Scientist: The target is a PqqD family protein from Streptomyces, possibly a single domain of it, and the binder is a 93-residue minibinder.

Target sequence: MPLADTRRLRLVGSLHLQPGPEGTAQVVDDRTFTAAHVNTSARILLEALREPRTQEDLQAIFAKAADCSQKETVGPVARLVEELVEYGWVEEVDGEA

Starting binder: PPRYRLTVFVYEVGDGDFVLYVTIVDENGEEREYRYDIRFDDDTAILSYDGQKVESDARPFIHIFFFVDDNTVFIIEVHLDEEGRLEVRVRVQ

Co-folded model of the target and the binder:
Amino acid sequence: MPLADTRRLRLVGSLHLQPGPEGTAQVVDDRTFTAAHVNTSARILLEALREPRTQEDLQAIFAKAADCSQKETVGPVARLVEELVEYGWVEEVDGEA
Amino acid sequence: PPRYRLTVFVYEVGDGDFVLYVTIVDENGEEREYRYDIRFDDDTAILSYDGQKVESDARPFIHIFFFVDDNTVFIIEVHLDEEGRLEVRVRVQ
């Protein structure tokens, strides 16, 4: 479970994100020799995380992109962020300048 | 349980050269197919897909993730065994 929404998150520096068909994306990471095909939801968050973001920032961005209420994005964003951090694609930056 | 079926076909097209086809079928029978070209050379590996490539100088394991919906991720782990055969494992999360 992630901690409070005050942490800022971003893509790890080795991760490269490229648009795919129908709102999907392709991900490659040379450091871990990884490739991925991500769906629209994951692409929205990964694109947003090119810049440091809080979970609240991500909820607002995802709500706008998915044309739904921000309240509805709280659970899905939290779960997806947890997975992206677990895979090593997203990192915290609050403790770093 | 997962409502998707993932199938992997592997073709060796040369010594250390492989083509990997991944097919994903959803619950409605809709199929999507992905083609990867994989080359192993000593301790290095190159994975190519749709004009992108990933190179490794010391890690022969390849990980390919498929986010098939908001609740399901397939993870394909690929490496070359000691006999020169491509070993493929599939996990679901």

Where do they meet?

Colleague: Along the target's strand from Phe33 to Val38, with neighbouring loops and helices. The binder's sixth strand pairs with it through backbone hydrogen bonds at His63, Phe65 and Phe67, while other binder side chains surround the target's Phe33 and His37. These structures and binding effects all come from model predictions, so experiments could show something different.

Scientist: Each binder mutant is compared with the parent sequence, the best design so far. What do R32W, A45L and I64N do together?

Colleague: They are predicted to be very harmful, leaving no reliable pose. Tryptophan cannot keep binder Arg32's salt bridge to the target's Glu22, leucine adds bulk beside the target's Phe33, and asparagine puts a polar group near its Ala35. Any of these might be responsible.

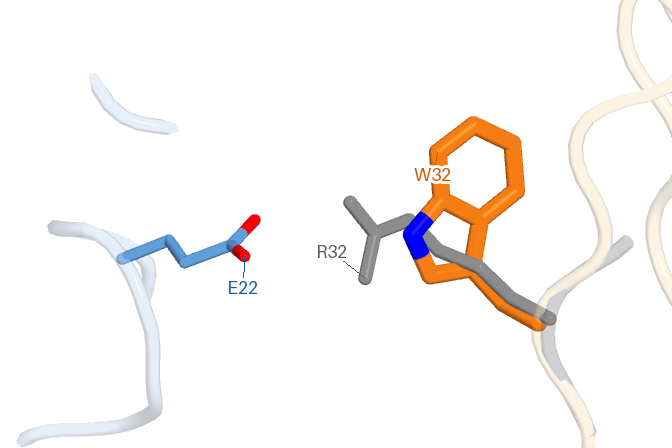
R32W near Glu22, laid onto the parent's pose, with the old side chain gray, the new one orange and the target blue. Only one of the repeated predictions is pictured each time, with dashes for its possible hydrogen bonds; only those that persist from model to model count as bonds in the text.

Scientist: What about V54R with I62V?

Colleague: Predicted binding is greatly reduced, and the placement becomes uncertain. In the parent, Val54 rests against the target's Val28, Asp30 and Phe33, and Ile62 also touches Phe33. Both swaps alter the cover around that ring, and their effects cannot be separated.

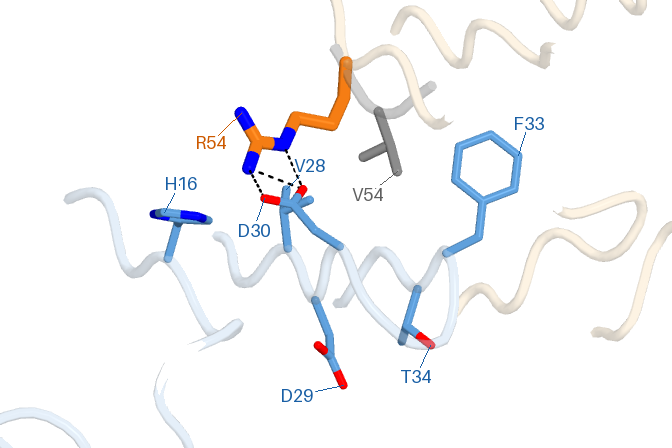
V54R with the target's Val28, Asp29, Asp30 and Phe33.

Scientist: And I46A alone, in the fourth strand?

Colleague: That mutant ranks higher and becomes the parent sequence. Isoleucine and alanine both only graze the target's Phe33, so the contacts don't explain the gain.

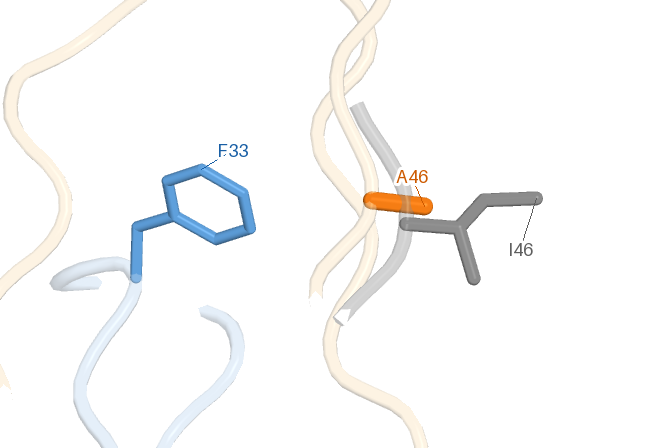
I46A and the target's Phe33.

Scientist: How does the combination of P60R, F65I and F67K fare?

Colleague: Predicted affinity decreases, and the binder adopts a different pose. Its Pro60 lies against the target's Phe33 in the parent, while Phe65 and Phe67 pair with the target strand and reach Tyr87 and Trp89. None of the replacements holds a consistent contact.

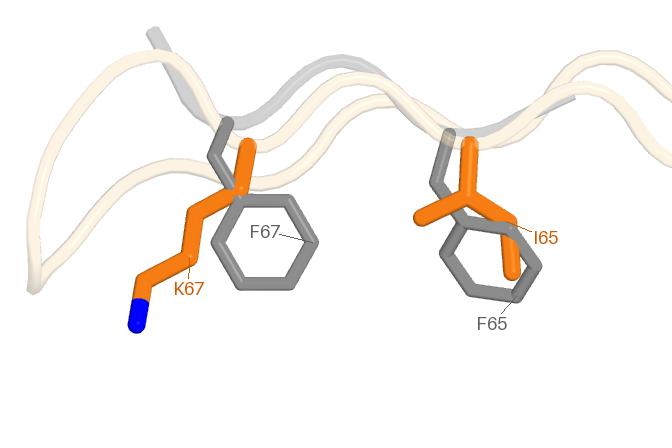
F67K and F65I, with the old binder laid onto the new pose and no target residue close enough to draw.

Scientist: Suppose F65I and F67K come with V54R instead.

Colleague: Predicted binding is greatly improved, and this is the new parent sequence. Arg54 still packs against the target's Val28 and Phe33, but adds a salt bridge to Asp30 and a hydrogen bond to the Asp29 backbone. Ile65 keeps the strand pairing and sits on the target's Thr34 and Ala36. Lys67 extends the pairing to Asn39 and forms a salt bridge with Glu83. The binder's His63 also gains contacts with the target's Thr32 and Thr34.

Positions 65 and 67 give up their contacts with the target's Tyr87 and Trp89, so matching its acidic residues plausibly outweighs that aromatic packing. No single swap can take the credit, and each also appears in a mutant that ranks lower, so context matters.

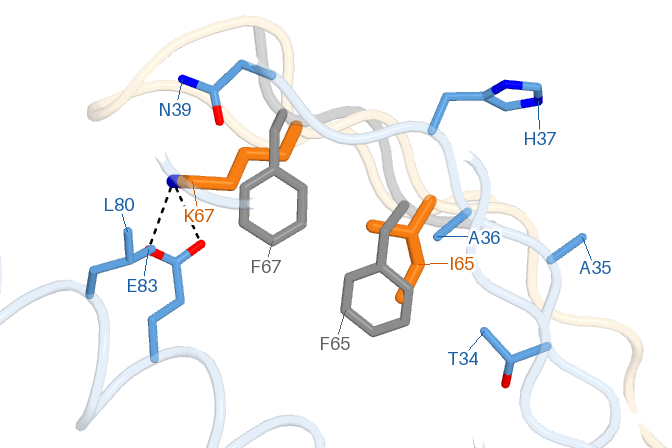
F67K and F65I with the target's Thr34 to His37, Asn39 and Glu83.

Scientist: From there, what happens with S56N, I65H and K67F?

Colleague: The mutant ranks far lower, with no dependable pose. Phenylalanine cannot form the salt bridge to the target's Glu83, histidine brings a polar ring to its Thr34 and Ala36, and asparagine enlarges a small residue touching its Phe33.

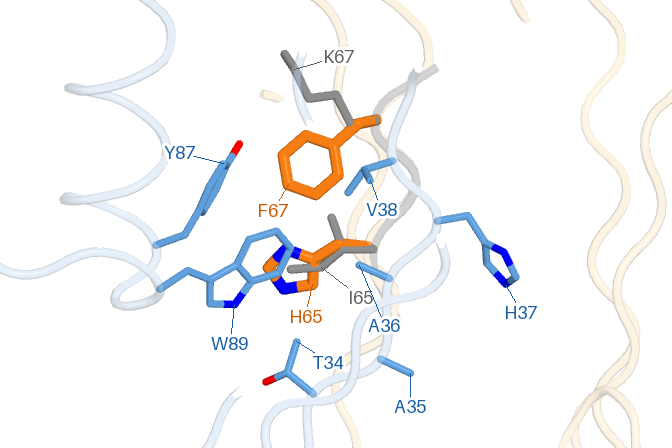
K67F and I65H with the target's Thr34 to Val38, Tyr87 and Trp89.

Scientist: What does F66Q do by itself?

Colleague: It is predicted to be very harmful, and the binder has no clear placement. Its Phe66 lies against the target's His37, in the middle of the paired strands. A flexible, polar glutamine probably cannot replace that broad ring surface.

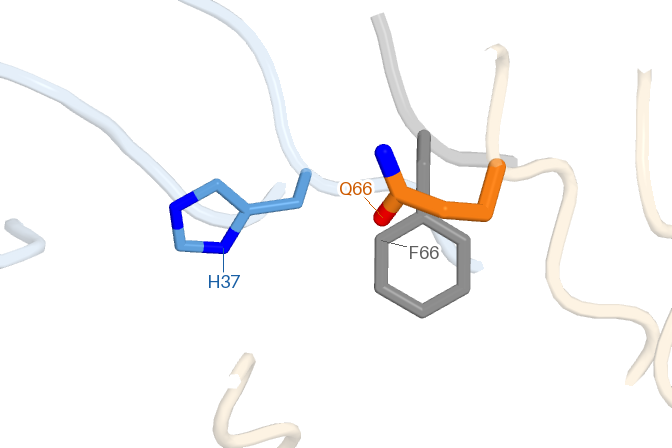
F66Q beside the target's His37.

Scientist: How about A45V with I64L?

Colleague: Predicted affinity increases, and both swaps enter the parent sequence. Ala45 only brushes the target's Phe33 by this stage, whereas valine packs against it. Leu64, like isoleucine, hardly touches the target's Ala35, and the binder's Tyr36 loses its hydrogen bond to the target's His37. Better cover of Phe33 is a plausible reason, though neither swap is tested alone.

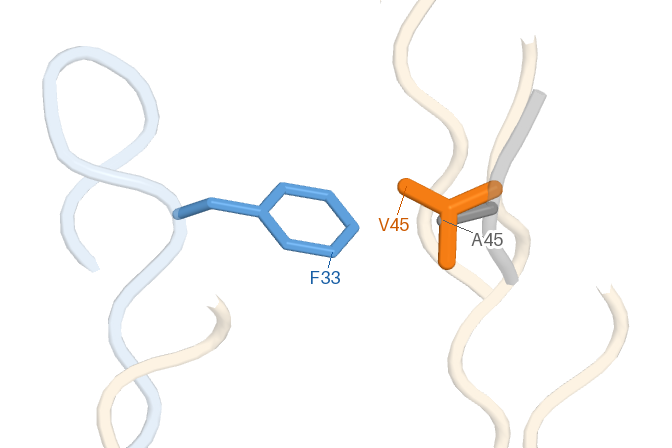
A45V next to the target's Phe33.

Scientist: What comes of F66T, K67Y and D69Q?

Colleague: Predicted binding is sharply reduced, and no trustworthy pose emerges. The swaps remove both the ring on the target's His37 and the positive charge facing its Glu83. Either loss seems likelier to matter than replacing the binder's Asp69, which only skims the target's Asn39.

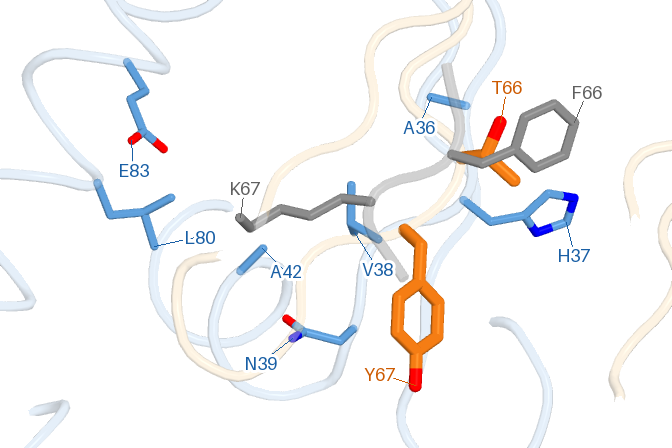
K67Y and F66T with the target's His37, Val38, Asn39 and Glu83.

Scientist: And R54G together with I65L?

Colleague: That pair ranks much lower, with the binder's position unresolved. Glycine discards Arg54's packing, its salt bridge to the target's Asp30 and its hydrogen bonds to the backbone of Asp29 and Thr34. Leucine moves the branch point at position 65 and generally favors strands less than isoleucine, which may add to the damage.

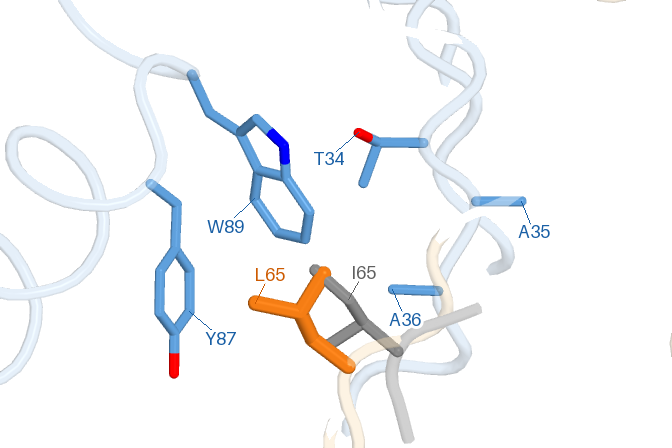
I65L with the target's Thr34, Ala36, Tyr87 and Trp89.

Scientist: What about I65V and D70N?

Colleague: Predicted affinity decreases steeply, although the strands stay paired. Val65 still touches the target's Ala36 but no longer packs on Thr34. Asn70 keeps aspartate's hydrogen bonds to the target's Asn39 and Ser41, without the charge. The lost packing or the lost charge could matter, but these modest changes don't fully explain so large a drop.

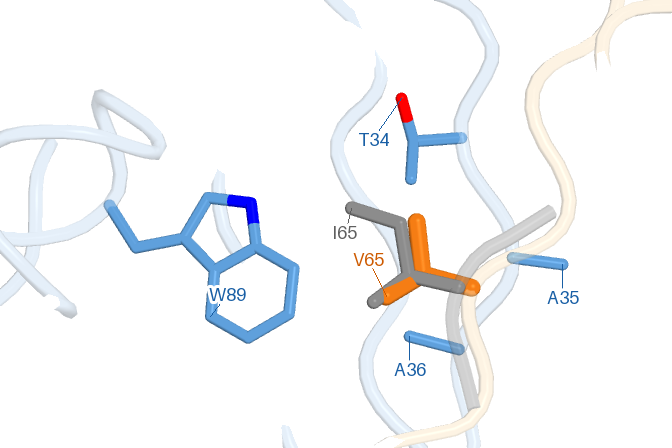
I65V with the target's Thr34, Ala35, Ala36 and Trp89.

Scientist: How do D50Y, E55I and H63L turn out?

Colleague: They are predicted to be strongly harmful, leaving the pose in doubt. The binder's Asp50 and Glu55 have little target contact in the parent. Its His63, however, pairs with the target's Phe33 and Ala35, packs against Thr34 and hydrogen-bonds to the Thr32 backbone. Leucine has no side-chain hydrogen bond to offer, making it a reasonable suspect.

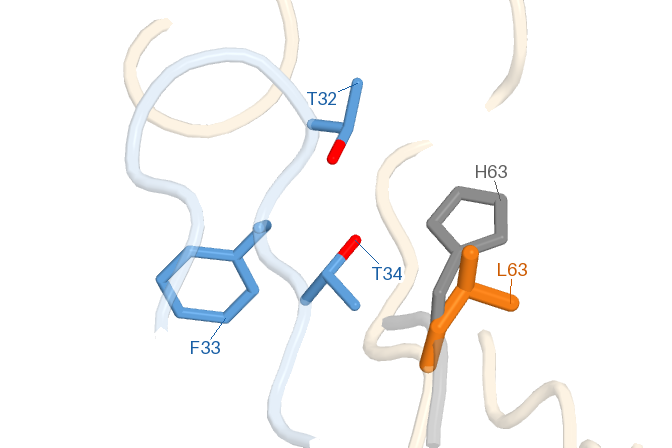
H63L, laid onto the parent's pose, with the target's Thr32, Phe33 and Thr34.

Scientist: What if K67F is the only swap?

Colleague: Predicted binding is greatly reduced. Phenylalanine regains the target's Tyr87 and Trp89, and some contacts return elsewhere, but the salt bridge to Glu83 and the backbone pairing with Asn39 disappear. This isolates position 67: lysine is strongly favored in this parent, probably because it meets the acidic helix residue while extending the paired strands.

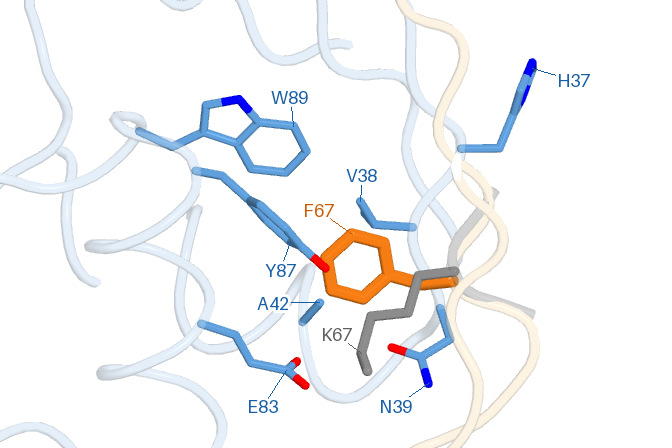
K67F with the target's Asn39, Glu83, Tyr87 and Trp89.

Scientist: What is the effect of L47F with E55L?

Colleague: The mutant ranks far lower, and its pose shifts. The binder's Leu47 normally touches the target's Phe33, but neither new residue keeps a stable contact. Binder Pro60 also leaves Phe33, and Arg54 and His63 each lose a hydrogen bond to the target backbone. The larger ring at 47 may not fit this crowded spot.

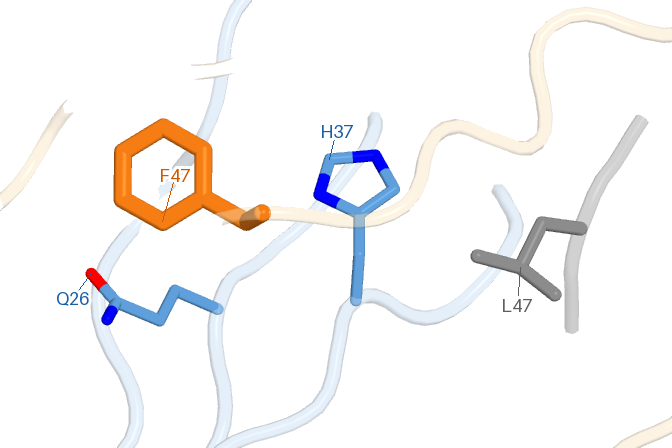
L47F with the target's Gln26 and His37, the old binder laid onto the new pose.

Scientist: And Q93R, at the binder's C-terminus?

Colleague: It is predicted to be harmless, with no clear gain, so the parent keeps glutamine. That residue only grazes the target's Glu86 and Tyr87, while arginine forms a salt bridge with Glu86. An exposed ion pair at a chain end may be worth little, since water competes for both charges.

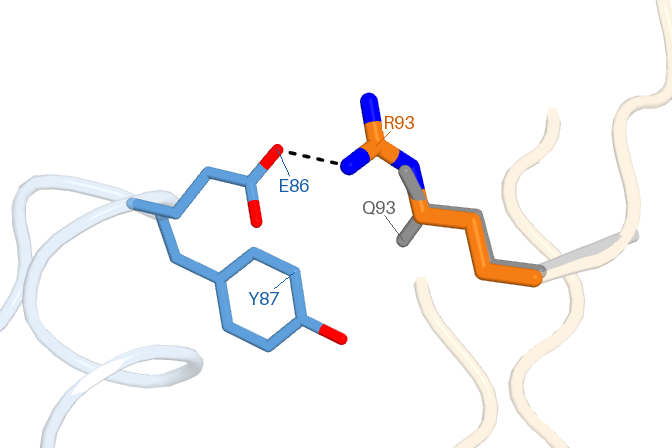
Q93R with the target's Glu86 and Tyr87.

Scientist: What about S56L with P60R?

Colleague: Predicted affinity decreases markedly. Leu56 touches the target's Phe33, as serine does, but Arg60 loses proline's contact with it, and the binder's Val45 and Leu47 come away too. Binder Gln52 also loses its hydrogen bond to the target's Gln18. New contacts elsewhere don't appear to compensate for disturbing the group around Phe33.

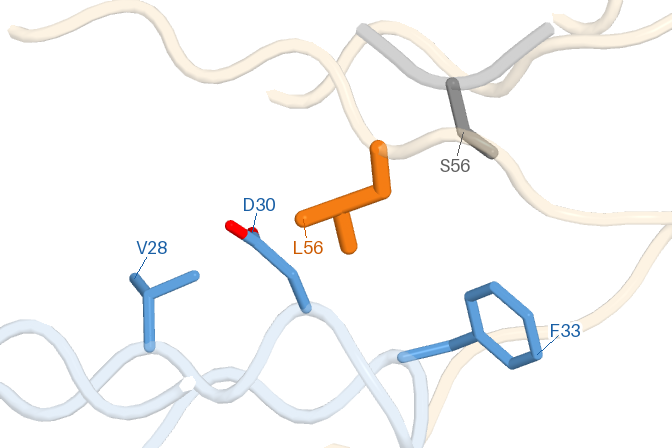
S56L with the target's Val28, Asp30 and Phe33, the old binder laid onto the new pose.

Scientist: Does D15N make a difference?

Colleague: Predicted binding is essentially unchanged, and the parent sequence stays. Neither aspartate nor asparagine in this binder loop makes lasting contact with the target, which fits the lack of effect.

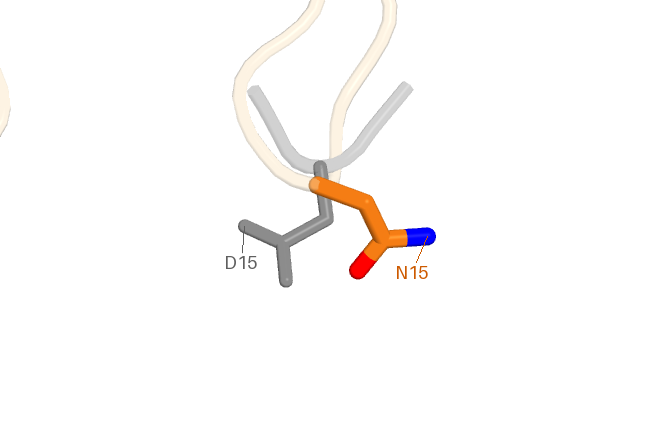
D15N, with no target residue near enough to draw.

Scientist: How do V45N, R54Y and D69S fare?

Colleague: This mutant ranks much lower and lacks a credible pose. Asparagine puts a polar amide where valine meets the target's Phe33, and tyrosine cannot form arginine's salt bridge with Asp30. Both are plausible causes, while position 69 has little target contact to lose.

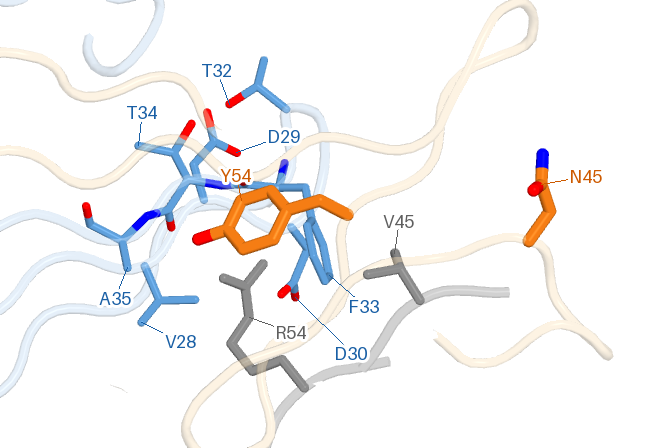
R54Y and V45N, laid onto the parent's pose, with the target's Val28, Asp29, Asp30 and Phe33.

Scientist: And L64Y?

Colleague: It is predicted to be very harmful, with no convincing placement. Leucine makes only glancing contact with the target's Ala35, so lost contacts explain little. Tyrosine may be too bulky or too polar for this spot in the pairing strand.

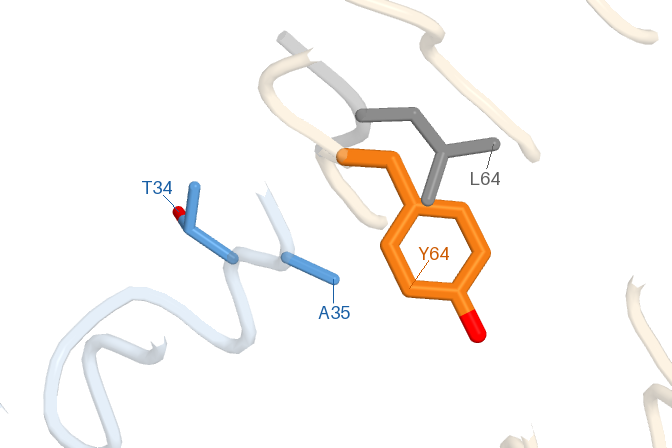
L64Y, laid onto the parent's pose, with the target's Thr34 and Ala35.

Scientist: Which design is best overall?

Colleague: The one carrying A45V, I46A, V54R, I64L, F65I and F67K. It ranks far higher than the starting binder, and its interface is predicted with confidence.

Final binder: PPRYRLTVFVYEVGDGDFVLYVTIVDENGEEREYRYDIRFDDDTVALSYDGQKRESDARPFIHLIFKVDDNTVFIIEVHLDEEGRLEVRVRVQ

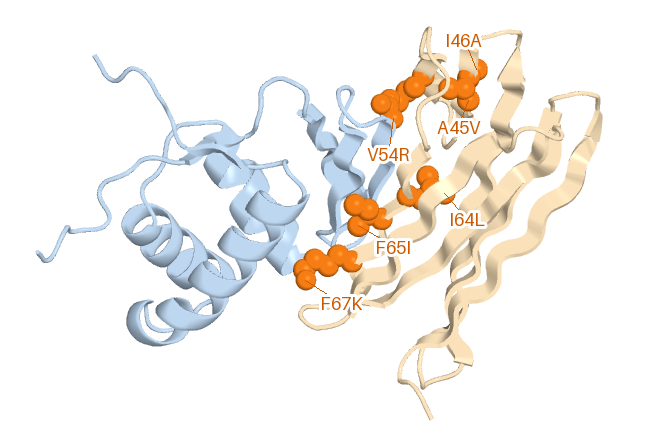
The whole final complex, with the target pale blue, the binder pale orange and the side chains that differ from the start as orange spheres.

Scientist: So what does this target want from a binder?

Colleague: The predictions favor a strand that pairs with the target from Phe33 to Asn39, through binder positions 63, 65 and 67. The clearest side-chain preferences, from single swaps, are lysine over phenylalanine at 67, facing the target's Glu83, phenylalanine over glutamine at 66, against its His37, and leucine over tyrosine at 64. Alanine also outranks isoleucine at 46, for unclear reasons.

Combined swaps suggest arginine at 54 for the target's Asp30 and nearby backbone, histidine at 63 for its Thr32, and isoleucine at 65 over its Thr34 and Ala36. The target's Phe33 appears to suit a close fit from the binder's Val45, Leu47, Ser56, Pro60 and Ile62, while binder Asp70 supplies hydrogen bonds to the target's Asn39 and Ser41.

The predictions argue against crowding the target's Phe33, removing the binder's ring at 66, or giving up the positive charges at 54 and 67. An extra salt bridge at the binder's C-terminus brings no clear predicted benefit.